Supplementary Note: Side-chain substitutions in a nanobody modelled on a tetratricopeptide repeat protein

The target site poses a mixed chemical problem. It is a surface of packed helices, rich in leucine and aromatic side chains that favor greasy partners, but interrupted by a glutamate, an asparagine, a serine and a histidine that are costly to bury without a polar partner. A binder must therefore fill hydrophobic hollows while still satisfying the polar groups between them. The target is a tetratricopeptide repeat protein from Cyanobacteriota, possibly a single domain of it; such repeats are helical and commonly mediate protein-protein contacts. The binder is a nanobody of 119 residues. Nothing here was measured at the bench: structures and effects alike are the output of a prediction model.

Target sequence: MKNYIENELDNPKSWYSQAEILFNLGCYEEALAKCNETLTIQPDHYTAWVLRGSALTHLNCYPQALTSFEKALKIQPDDKTALLFKGLALHHLGRYKYAYTTYNQVLGTQKPSIWQKLIQLLQGLVHPSAVKLG

Starting nanobody: QVQLVESGGGLVQAGGTLKLSCAASGSISFIFGTAWYRQAPGKQRELVASILNGVFTVYADSVKGRFTISKDNAENTLYLRMNSLKPEDTAVYYCKATTLSDRGTTDYWGQGTQVTVSS

Backbone model:
């Protein structure tokens, strides 16, 4: 049984709010830790999985970022944000055919936008005549 | 909840350089995307450049190779370095931040900064 103080302060939403603040400040290791605490109590927390994946991306931990975005997609399978971020992780891993498949799911579910331009650039990077960006 | 304050606009001769800044404050929401837009007189607001998830950048075709978007996480500031400016770059430039929450995405806009490029 949680004690009275823990019940008043032990709120997964409060821990998640701390993760958001830390992430926006560029404190990605700390944000990751708060995401993990949130997910221990609430493993179906969609935005915590997305934030975890984004923090891991900034830490260059792309396989673990991919896992996080896949967990988010099990909760919200058609979310364009998680789909695009999964594709970006795959792109950084050099898995371009899988990244391309993921980008096409985003294109098939949204109107022209910043996402469209982003995907067009990424598709250009896998084309033989595309300019290498590093 | 997010406040965006732009600076660095002004008058510059064609071929010149400007650096725009956008300082973000007051956010407790996950900011997963930042961007610069511009609106020239009599035209629709258009995307100039964006950063998604802090690592992926997009540029409008008209500015590729001349403009560079970047972010300083320690200062929580988004930048747009504009080189080789042309009169057609004259516009009000707006900073945008996009947050993710349980309710979906929310866009926040700055007030804009005027960039004027003279011949």
């Amino acid at each position: 049984m949680k004690n009275y103080i823990e019940n008043e302060l032990d709120n997964p939403k409060s821990w998640y709010s701390q993760a958001e603040i830390l992430f926006n400040l560029g404190c990605y290791e700390e944000a990751l830790a708060k995401c993990n605490e949130t997910l221990t109590i609430q493993p179906d927390h969609y935005t915590a999985w997305v934030l975890r994946g984004s923090a891991l991306t900034h830490l260059n931990c792309y396989p673990q970022a991919l896992t996080s975005f896949e967990k988010a997609l099990k909760i919200q399978p058609d979310d364009k944000t998680a789909l695009l971020f999964k594709g970006l992780a795959l792109h950084h891993l050099g898995r371009y055919k899988y990244a391309y498949t993921t980008y096409n799911q985003v294109l098939g579910t949204q109107k022209p936008s910043i996402w469209q331009k982003l995907i067009q650039l990424l598709q250009g990077l896998v084309h033989p005549s595309a300019v290498k960006l590093g | 909840q997010v406040q965006l304050v732009e600076s660095g606009g002004g008058l510059v001769q064609a071929g010149g350089t400007l650096k725009l800044s956008c300082a973000a404050s007051g956010s407790i929401s996950f900011i997963f995307g930042t961007a610069w837009y511009r609106q020239a007189p009599g035209k629709q607001r258009e995307l100039v450049a964006s950063i998604l998830n802090g690592v992926f950048t997009v540029y409008a075709d008209s500015v590729k190779g001349r403009f560079t978007i970047s972010k300083d996480n320690a200062e929580n500031t988004l930048y747009l370095r504009m080189n080789s400016l042309k009169p057609e770059d004259t516009a009000v430039y707006y900073c945008k931040a996009t947050t993710l929450s349980d309710r979906g995405t929310t866009d926040y806009w700055g007030q804009g900064t005027q960039v004027t490029v003279s011949s």

Both chains are numbered sequentially, so nanobody positions do not follow an antibody numbering scheme. In the starting model, the first binding loop (CDR1) set Phe30 among target residues Glu20, Phe23, Val50, Leu51 and Ser54, and Phe32 against Thr81, Phe85 and Trp115. In CDR2, Asn53 hydrogen-bonded to Ser54 and His58, Val55 lay on Thr57, and Phe56 reached Leu88 and Leu122. In CDR3, Leu100 sat among Tyr46, Thr47, Val50 and Thr81. Each variant below was built on the running best, which was replaced only when a variant outperformed it.

Variant 1. Phe32→Tyr + Leu52→Gly gave a large predicted loss, and the starting design remained the running best. Phe32 in CDR1 had rested on target Thr81, Phe85 and Trp115, while Leu52 in CDR2 made only slight contact with Leu84 and Leu118. The model found no dependable placement for the variant, so its new contacts cannot be read. One inference is that tyrosine's added hydroxyl suited this greasy patch poorly, though glycine also removed a hydrophobic side chain.

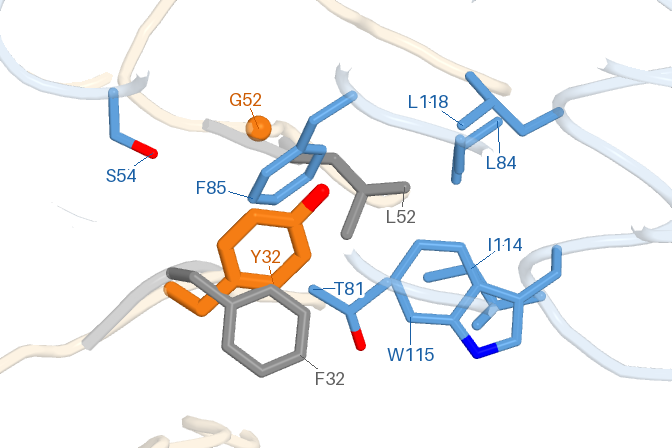
Phe32→Tyr + Leu52→Gly laid onto the earlier pose, with the old side chains gray, the new ones orange and target residues, including Phe85, Trp115 and Leu118, blue. Throughout, dashed lines are the polar contacts of just the one model drawn; the text counts only contacts that most of the models share.

Variant 2. With Phe32→Tyr + Val55→Pro, the predicted effect was strongly negative, and the running best stood. The tyrosine faced the same aromatic surroundings as before. Val55, in CDR2, had touched target Thr57. Proline probably restricted the loop's backbone there, but the pair was tested together and the blame cannot be divided.

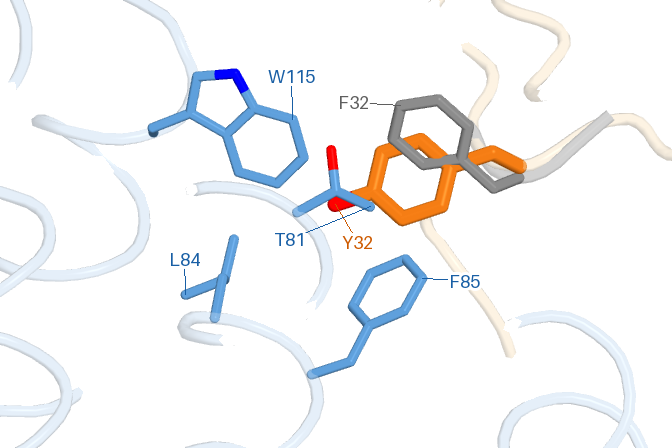
Phe32→Tyr laid onto the earlier pose, near target residues Thr81, Leu84, Phe85 and Trp115.

Variant 3. Ile31→Tyr + Leu100→Phe underperformed the running best in silico by a wide margin and was dropped. Ile31, in CDR1, had used its backbone to hydrogen-bond to target Asn24. Leu100, in CDR3, had been enclosed by Tyr46, Thr47, Val50 and Thr81. Phenylalanine keeps the greasy character but is larger and flat, so a poorer fit in that space is a plausible inference.

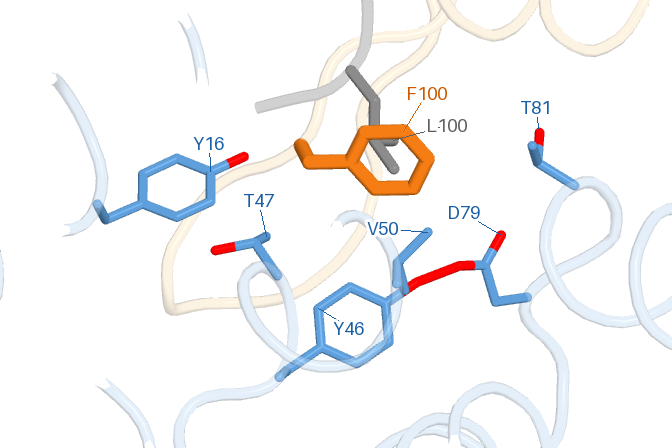
Leu100→Phe in CDR3, near target residues Tyr46, Thr47, Val50 and Thr81.

Variant 4. For Phe56→Met + Ser101→Leu, the model returned a large predicted loss, leaving the running best in place. Phe56, in CDR2, had covered target Leu88 and Leu122; Ser101, in CDR3, had only grazed Thr47. Both replacements are hydrophobic, and the earlier contacts do not explain why the pair fared so badly.

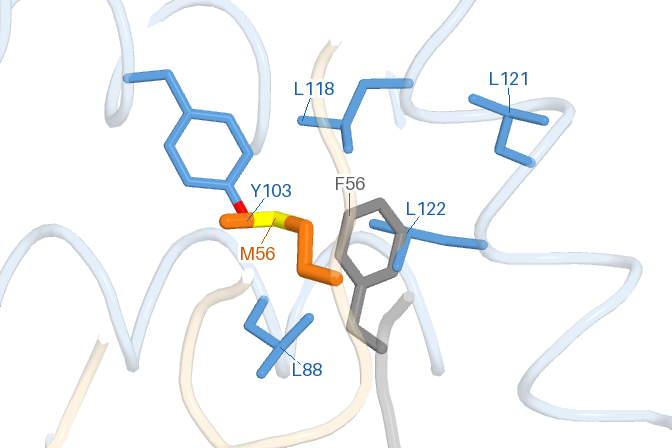
Phe56→Met in CDR2, near target residues Leu88, Leu118, Leu121 and Leu122.

Variant 5. Ile28→Thr + Leu100→Ile carried a large predicted loss and was not kept. Ile28, in CDR1, had leaned on target Ile21, a contact that the smaller, more polar threonine would be expected to weaken. Leu100 met the same four target residues as before. Isoleucine matches leucine in size but branches closer to the backbone; perhaps that difference in shape mattered, although the two substitutions were not separated.

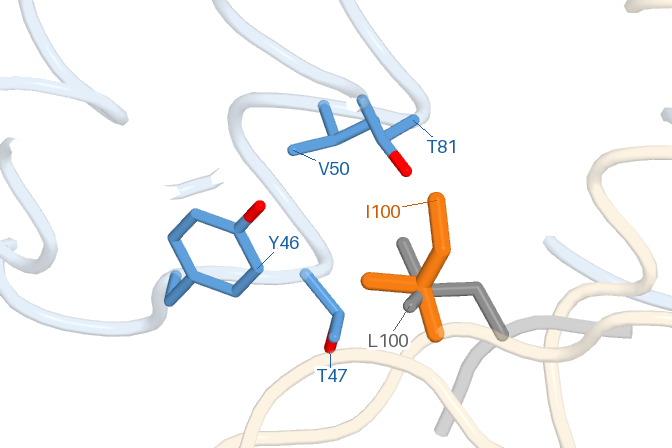
Leu100→Ile in CDR3, near target residues Tyr46, Thr47, Val50 and Thr81.

Variant 6. The predicted effect of Ser29→Val + Leu100→Gly was negative and large, so the running best did not change. Ser29, in CDR1, had contributed a backbone hydrogen bond to target Asn24. At position 100, glycine offered no side chain to occupy the space between Tyr46, Thr47, Val50 and Thr81, which is a likely contributor to the loss.

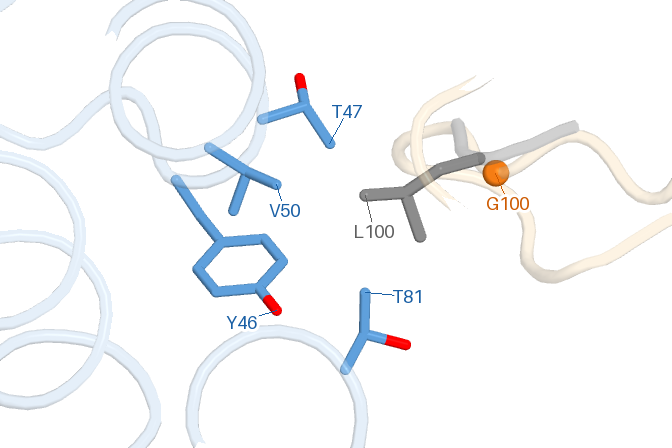
Leu100→Gly laid onto the earlier pose, near target residues Tyr46, Thr47, Val50 and Thr81.

Variant 7. Ser50→Tyr + Phe56→Lys + Thr105→Tyr fell far below the running best in the predictions and was set aside. Ser50, in CDR2, had no lasting contact with the target, and Thr105, in CDR3, only brushed Thr81. Phe56, by contrast, had lain on Leu88 and Leu122. Lysine's positive charge is a poor match for leucines, a reasonable inference for part of the loss, but two new tyrosines came with it.

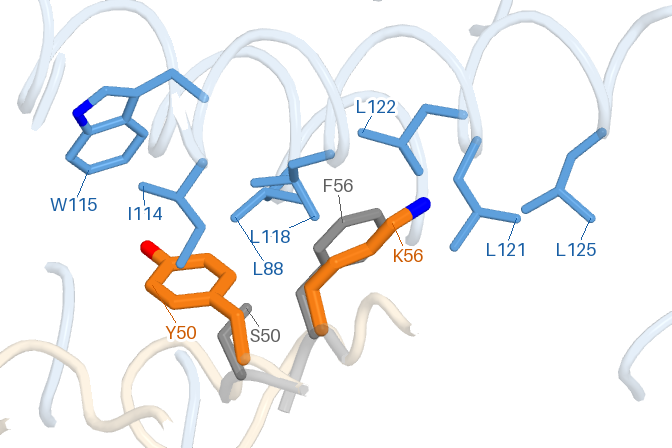
Phe56→Lys + Ser50→Tyr laid onto the earlier pose, near target residues Leu88, Trp115, Leu118 and Leu122.

Variant 8. Phe56→Tyr + Val58→Asn brought another large predicted loss; the running best was retained. Tyrosine kept the aromatic ring at position 56 but brought a hydroxyl toward the region of target Leu88 and Leu122, where added polarity may have been unwelcome. Val58, also in CDR2, had made no steady contact with the target, so its share of the effect is unclear.

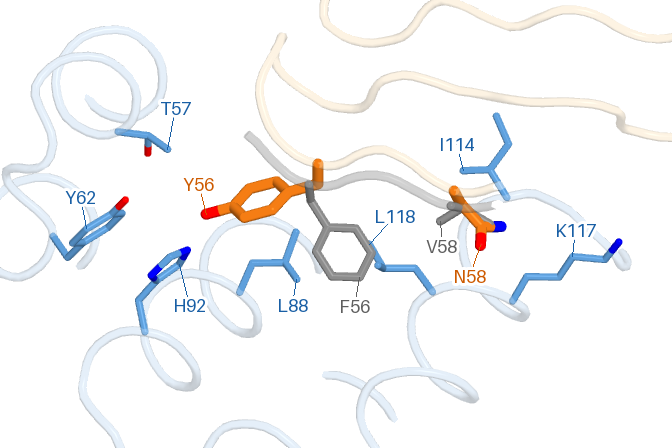
Phe56→Tyr + Val58→Asn in CDR2, near target residues Thr57, Leu88, His92 and Leu118.

Variant 9. Val55→Gln + Val58→Trp underperformed in silico, again by a large margin, and was discarded. Val55 had made a small hydrophobic contact with target Thr57. Glutamine is longer and polar, and tryptophan is far bulkier than the valine it replaced, so crowding in CDR2 is one possible reason. No reliable pose was available to test that idea.

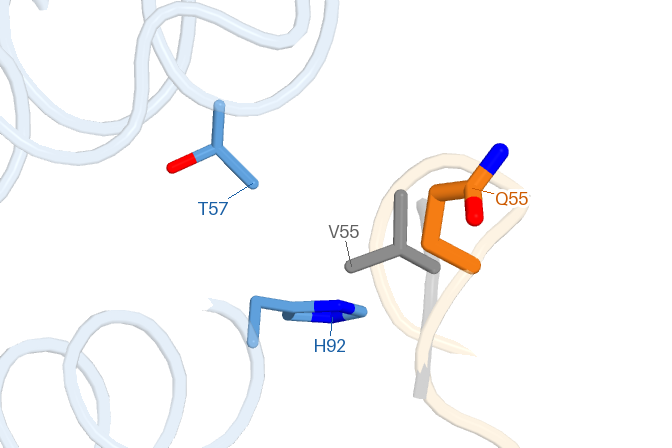
Val55→Gln laid onto the earlier pose, near target residues Thr57 and His92.

Variant 10. A large predicted loss accompanied Ser27→Arg + Gly54→Arg, and the running best stayed as it was. Ser27, in CDR1, had no steady target contact, and Gly54, in CDR2, came only lightly against His58. Two long, positively charged side chains replaced two very small ones; the added bulk and charge were probably hard to accommodate.

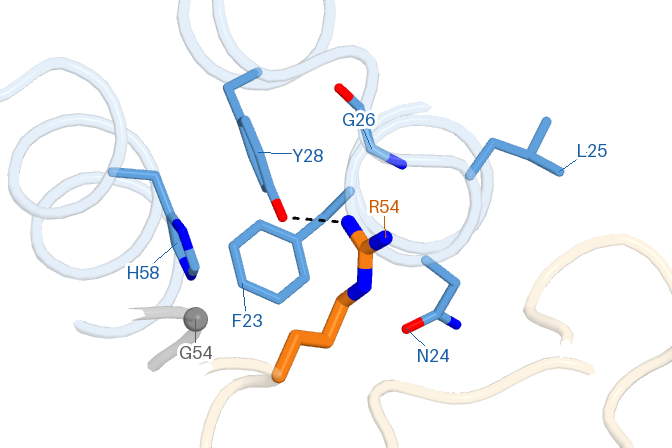
Gly54→Arg in CDR2, near target residues Phe23, Asn24, Tyr28 and His58.

Variant 11. Gly54→His + Val58→Leu produced a predicted loss, plain rather than large, and was not carried forward. Histidine put a ring where glycine had only lightly met target His58, and its size may have disturbed the loop. Val58→Leu was a conservative change at a position without steady contact, so the old interface says little about its effect.

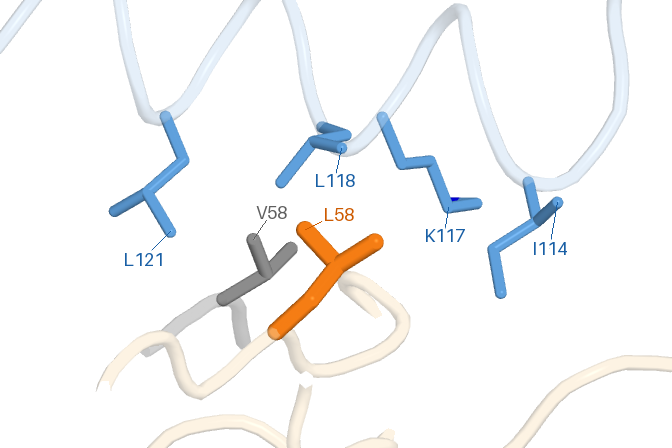
Val58→Leu in CDR2, near target residues Ile114, Lys117, Leu118 and Leu121.

Variant 12. The model assigned Ser27→Val + Phe30→Arg + Asn53→Gln a large predicted loss, and the running best was kept. Phe30 had been surrounded by target Glu20, Phe23, Val50, Leu51 and Ser54, with its backbone also bonded to Glu20. Asn53 had hydrogen-bonded to Ser54 and, through its backbone, to His58. Arginine could in principle have paired with Glu20, but its charge probably sat badly beside Phe23, Val50 and Leu51. The triple change leaves the other two contributions unresolved.

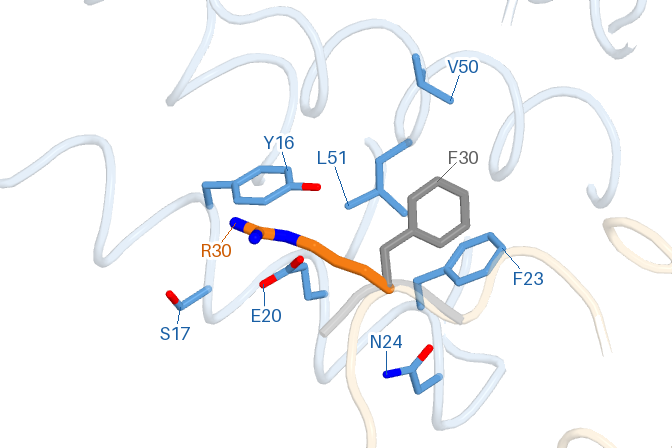
Phe30→Arg laid onto the earlier pose, near target residues Glu20, Phe23, Val50 and Leu51.

Variant 13. Ile28→Gly + Ser29→Gly gave a predicted gain and became the running best. Gly28 gave up the contact with target Ile21, while Gly29 preserved the backbone hydrogen bond to Asn24, which needs no side chain. Elsewhere, Phe30 picked up Thr47 and framework residue Asn73 met Gly26. A plausible inference is that the smaller residues let CDR1 settle more easily, though neither glycine was tested alone.

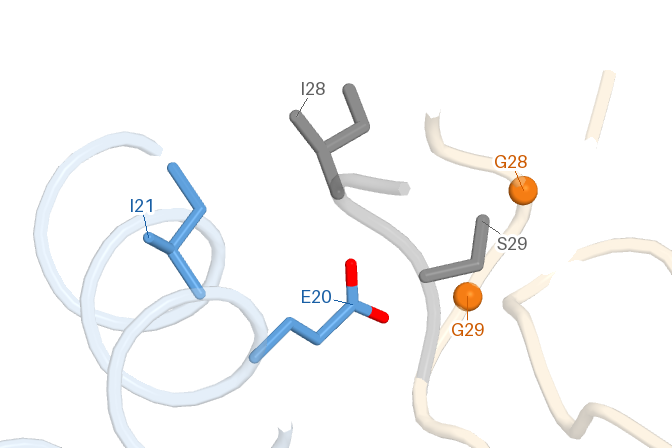
Ser29→Gly + Ile28→Gly in CDR1, near target residues Glu20 and Ile21.

Variant 14. Phe32→Ile + Leu52→Pro + Phe56→Leu outperformed the running best in silico by a large margin and replaced it. Ile32 still lay on target Thr81 and Phe85, and Pro52 still met Leu118, but Leu56 only skimmed Leu88 and Leu122. Phe30 gained Ser54 and lost Thr47; Val55 reached His58. Asn53 gained Leu88 but lost its hydrogen bond to Ser54. Smaller greasy side chains may have fitted this surface more easily, but the contacts, some gained and some lost, do not account for the size of the gain.

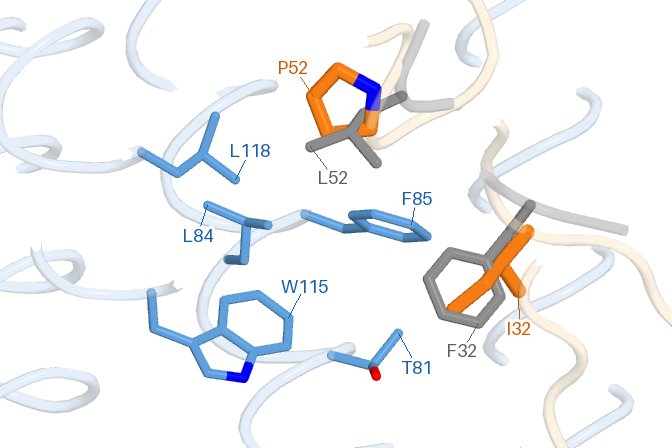
Phe32→Ile + Leu52→Pro, near target residues Thr81, Phe85, Trp115 and Leu118.

Variant 15. Gly28→Asn + Phe30→Trp had a strongly negative predicted effect, so the running best was unchanged. Gly28 had come only faintly near target Asn24. Phe30 had been lodged among Glu20, Phe23, Val50, Leu51 and Ser54, where tryptophan's larger ring system may have been too big. The asparagine could also have contributed.

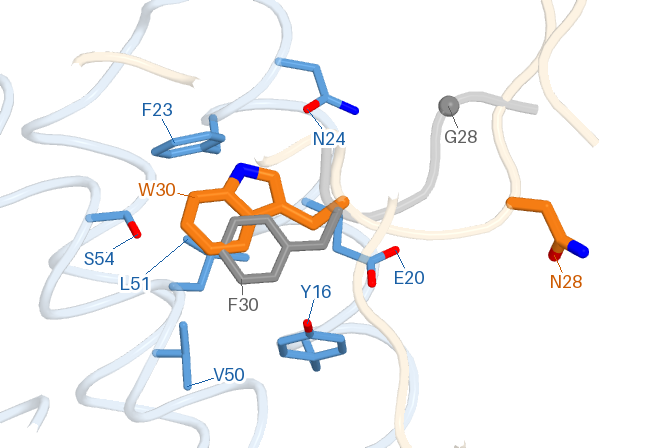
Phe30→Trp + Gly28→Asn laid onto the earlier pose, near target residues Glu20, Phe23, Val50 and Leu51.

Variant 16. Ile31→Leu + Leu100→Trp resulted in a large predicted loss and was rejected. Ile31 had touched target Asn24 as well as bonding to it through the backbone, and leucine is a close relative of isoleucine. At position 100, tryptophan was much larger than the leucine held between Tyr46, Thr47, Val50 and Thr81; excess bulk is the simpler inference, but not an isolated one.

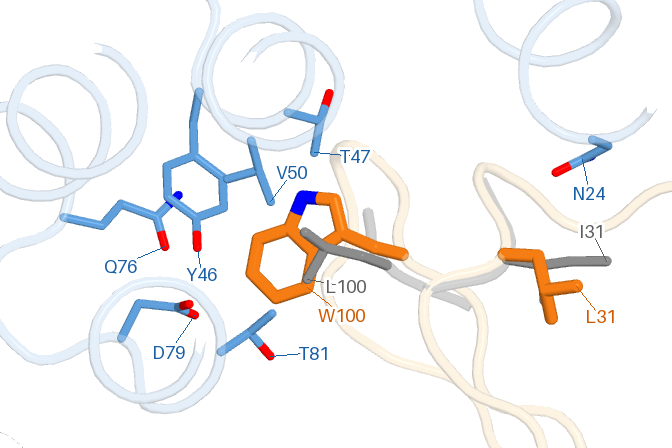
Leu100→Trp + Ile31→Leu laid onto the earlier pose, near target residues Asn24, Tyr46, Thr47 and Val50.

Variant 17. Pro52→Leu + Val55→Ile showed a predicted gain and was adopted as the running best. Leu52, the residue of the starting design, held the same contact with target Leu118 that proline had made. Ile55 covered both Thr57 and His58, perhaps because it is slightly larger than valine. Asn53 recovered its hydrogen bond to Ser54 and its backbone bond to His58, while giving up Leu88. Which substitution brought this about was not resolved.

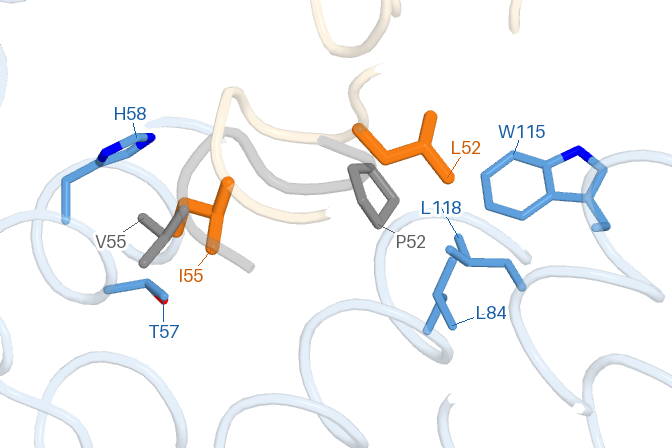
Pro52→Leu + Val55→Ile in CDR2, near target residues Thr57, His58, Trp115 and Leu118.

Variant 18. Gly29→Asn + Leu56→Trp + Ser101→Leu incurred a large predicted loss, and the running best was left intact. Gly29 had held its backbone bond to target Asn24, Leu56 had rested on Leu118 and Leu122, and Ser101 had lightly touched Tyr46 and Thr47. All three replacements were larger, so crowding is a fair inference, without showing which one mattered most.

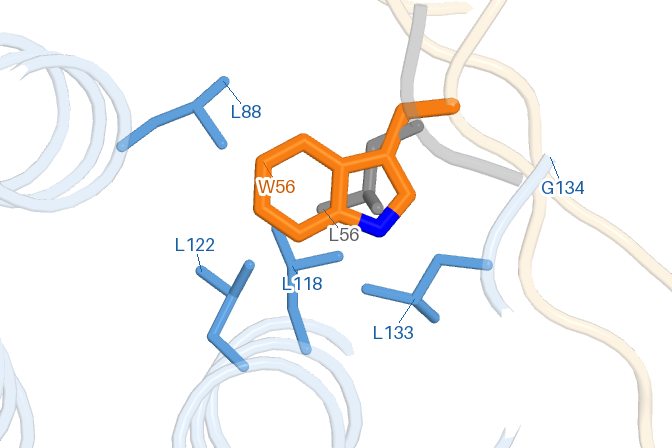
Leu56→Trp laid onto the earlier pose, near target residues Leu88, Leu118 and Leu122.

The overall best was therefore variant 17, with a large predicted gain over the starting design and a confidently modelled interface. It differed from the start by Ile28→Gly, Ser29→Gly, Phe32→Ile, Val55→Ile and Phe56→Leu.

Final nanobody: QVQLVESGGGLVQAGGTLKLSCAASGSGGFIIGTAWYRQAPGKQRELVASILNGILTVYADSVKGRFTISKDNAENTLYLRMNSLKPEDTAVYYCKATTLSDRGTTDYWGQGTQVTVSS

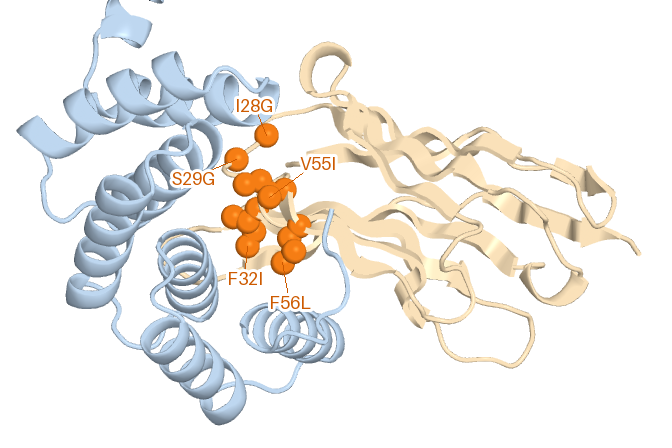
The whole final complex, with the target pale blue, the nanobody pale orange and the side chains that differ from the start shown as orange spheres.

What the predictions favored at this site was a set of well-sized hydrophobic side chains framed by a few polar contacts. In CDR1, Phe30 occupied the hollow formed by target Phe23, Val50 and Leu51; variants with arginine or tryptophan there lost heavily, which suggests a neutral aromatic of moderate size. Ile32 served against Thr81 and Phe85, whereas both variants with tyrosine lost. Glycines at 28 and 29 appeared in the improved designs, and the bond from position 29 to Asn24 needs only backbone. Ile31 was best left alone on present evidence, since variants with tyrosine or leucine both lost.

In CDR3, Leu100 was the most consistent position. Variants with phenylalanine, isoleucine, glycine or tryptophan all lost heavily, so leucine is the favored choice between Tyr46 and Val50, although every test included another change.

In CDR2, Asn53 supplied the polar partner for Ser54 and His58 and is worth keeping. Position 55 favored a compact, branched hydrophobic residue, with isoleucine in the best design and losses for variants with proline or glutamine. Position 56 favored leucine near Leu118 and Leu122; methionine, tyrosine, lysine and tryptophan all came in losing variants, methionine without a clear reason. Position 52 met Leu118 as either leucine or proline, while the glycine variant lost.

The predictions advise against charge or extra polarity in the greasy hollows, and against bulk at Gly54. Changes at Ser27, Val58 and Ser101 also appeared only in losing variants, even though these residues made little or no target contact. Because substitutions were always combined, these preferences are guides for the next single-residue tests, not settled rules.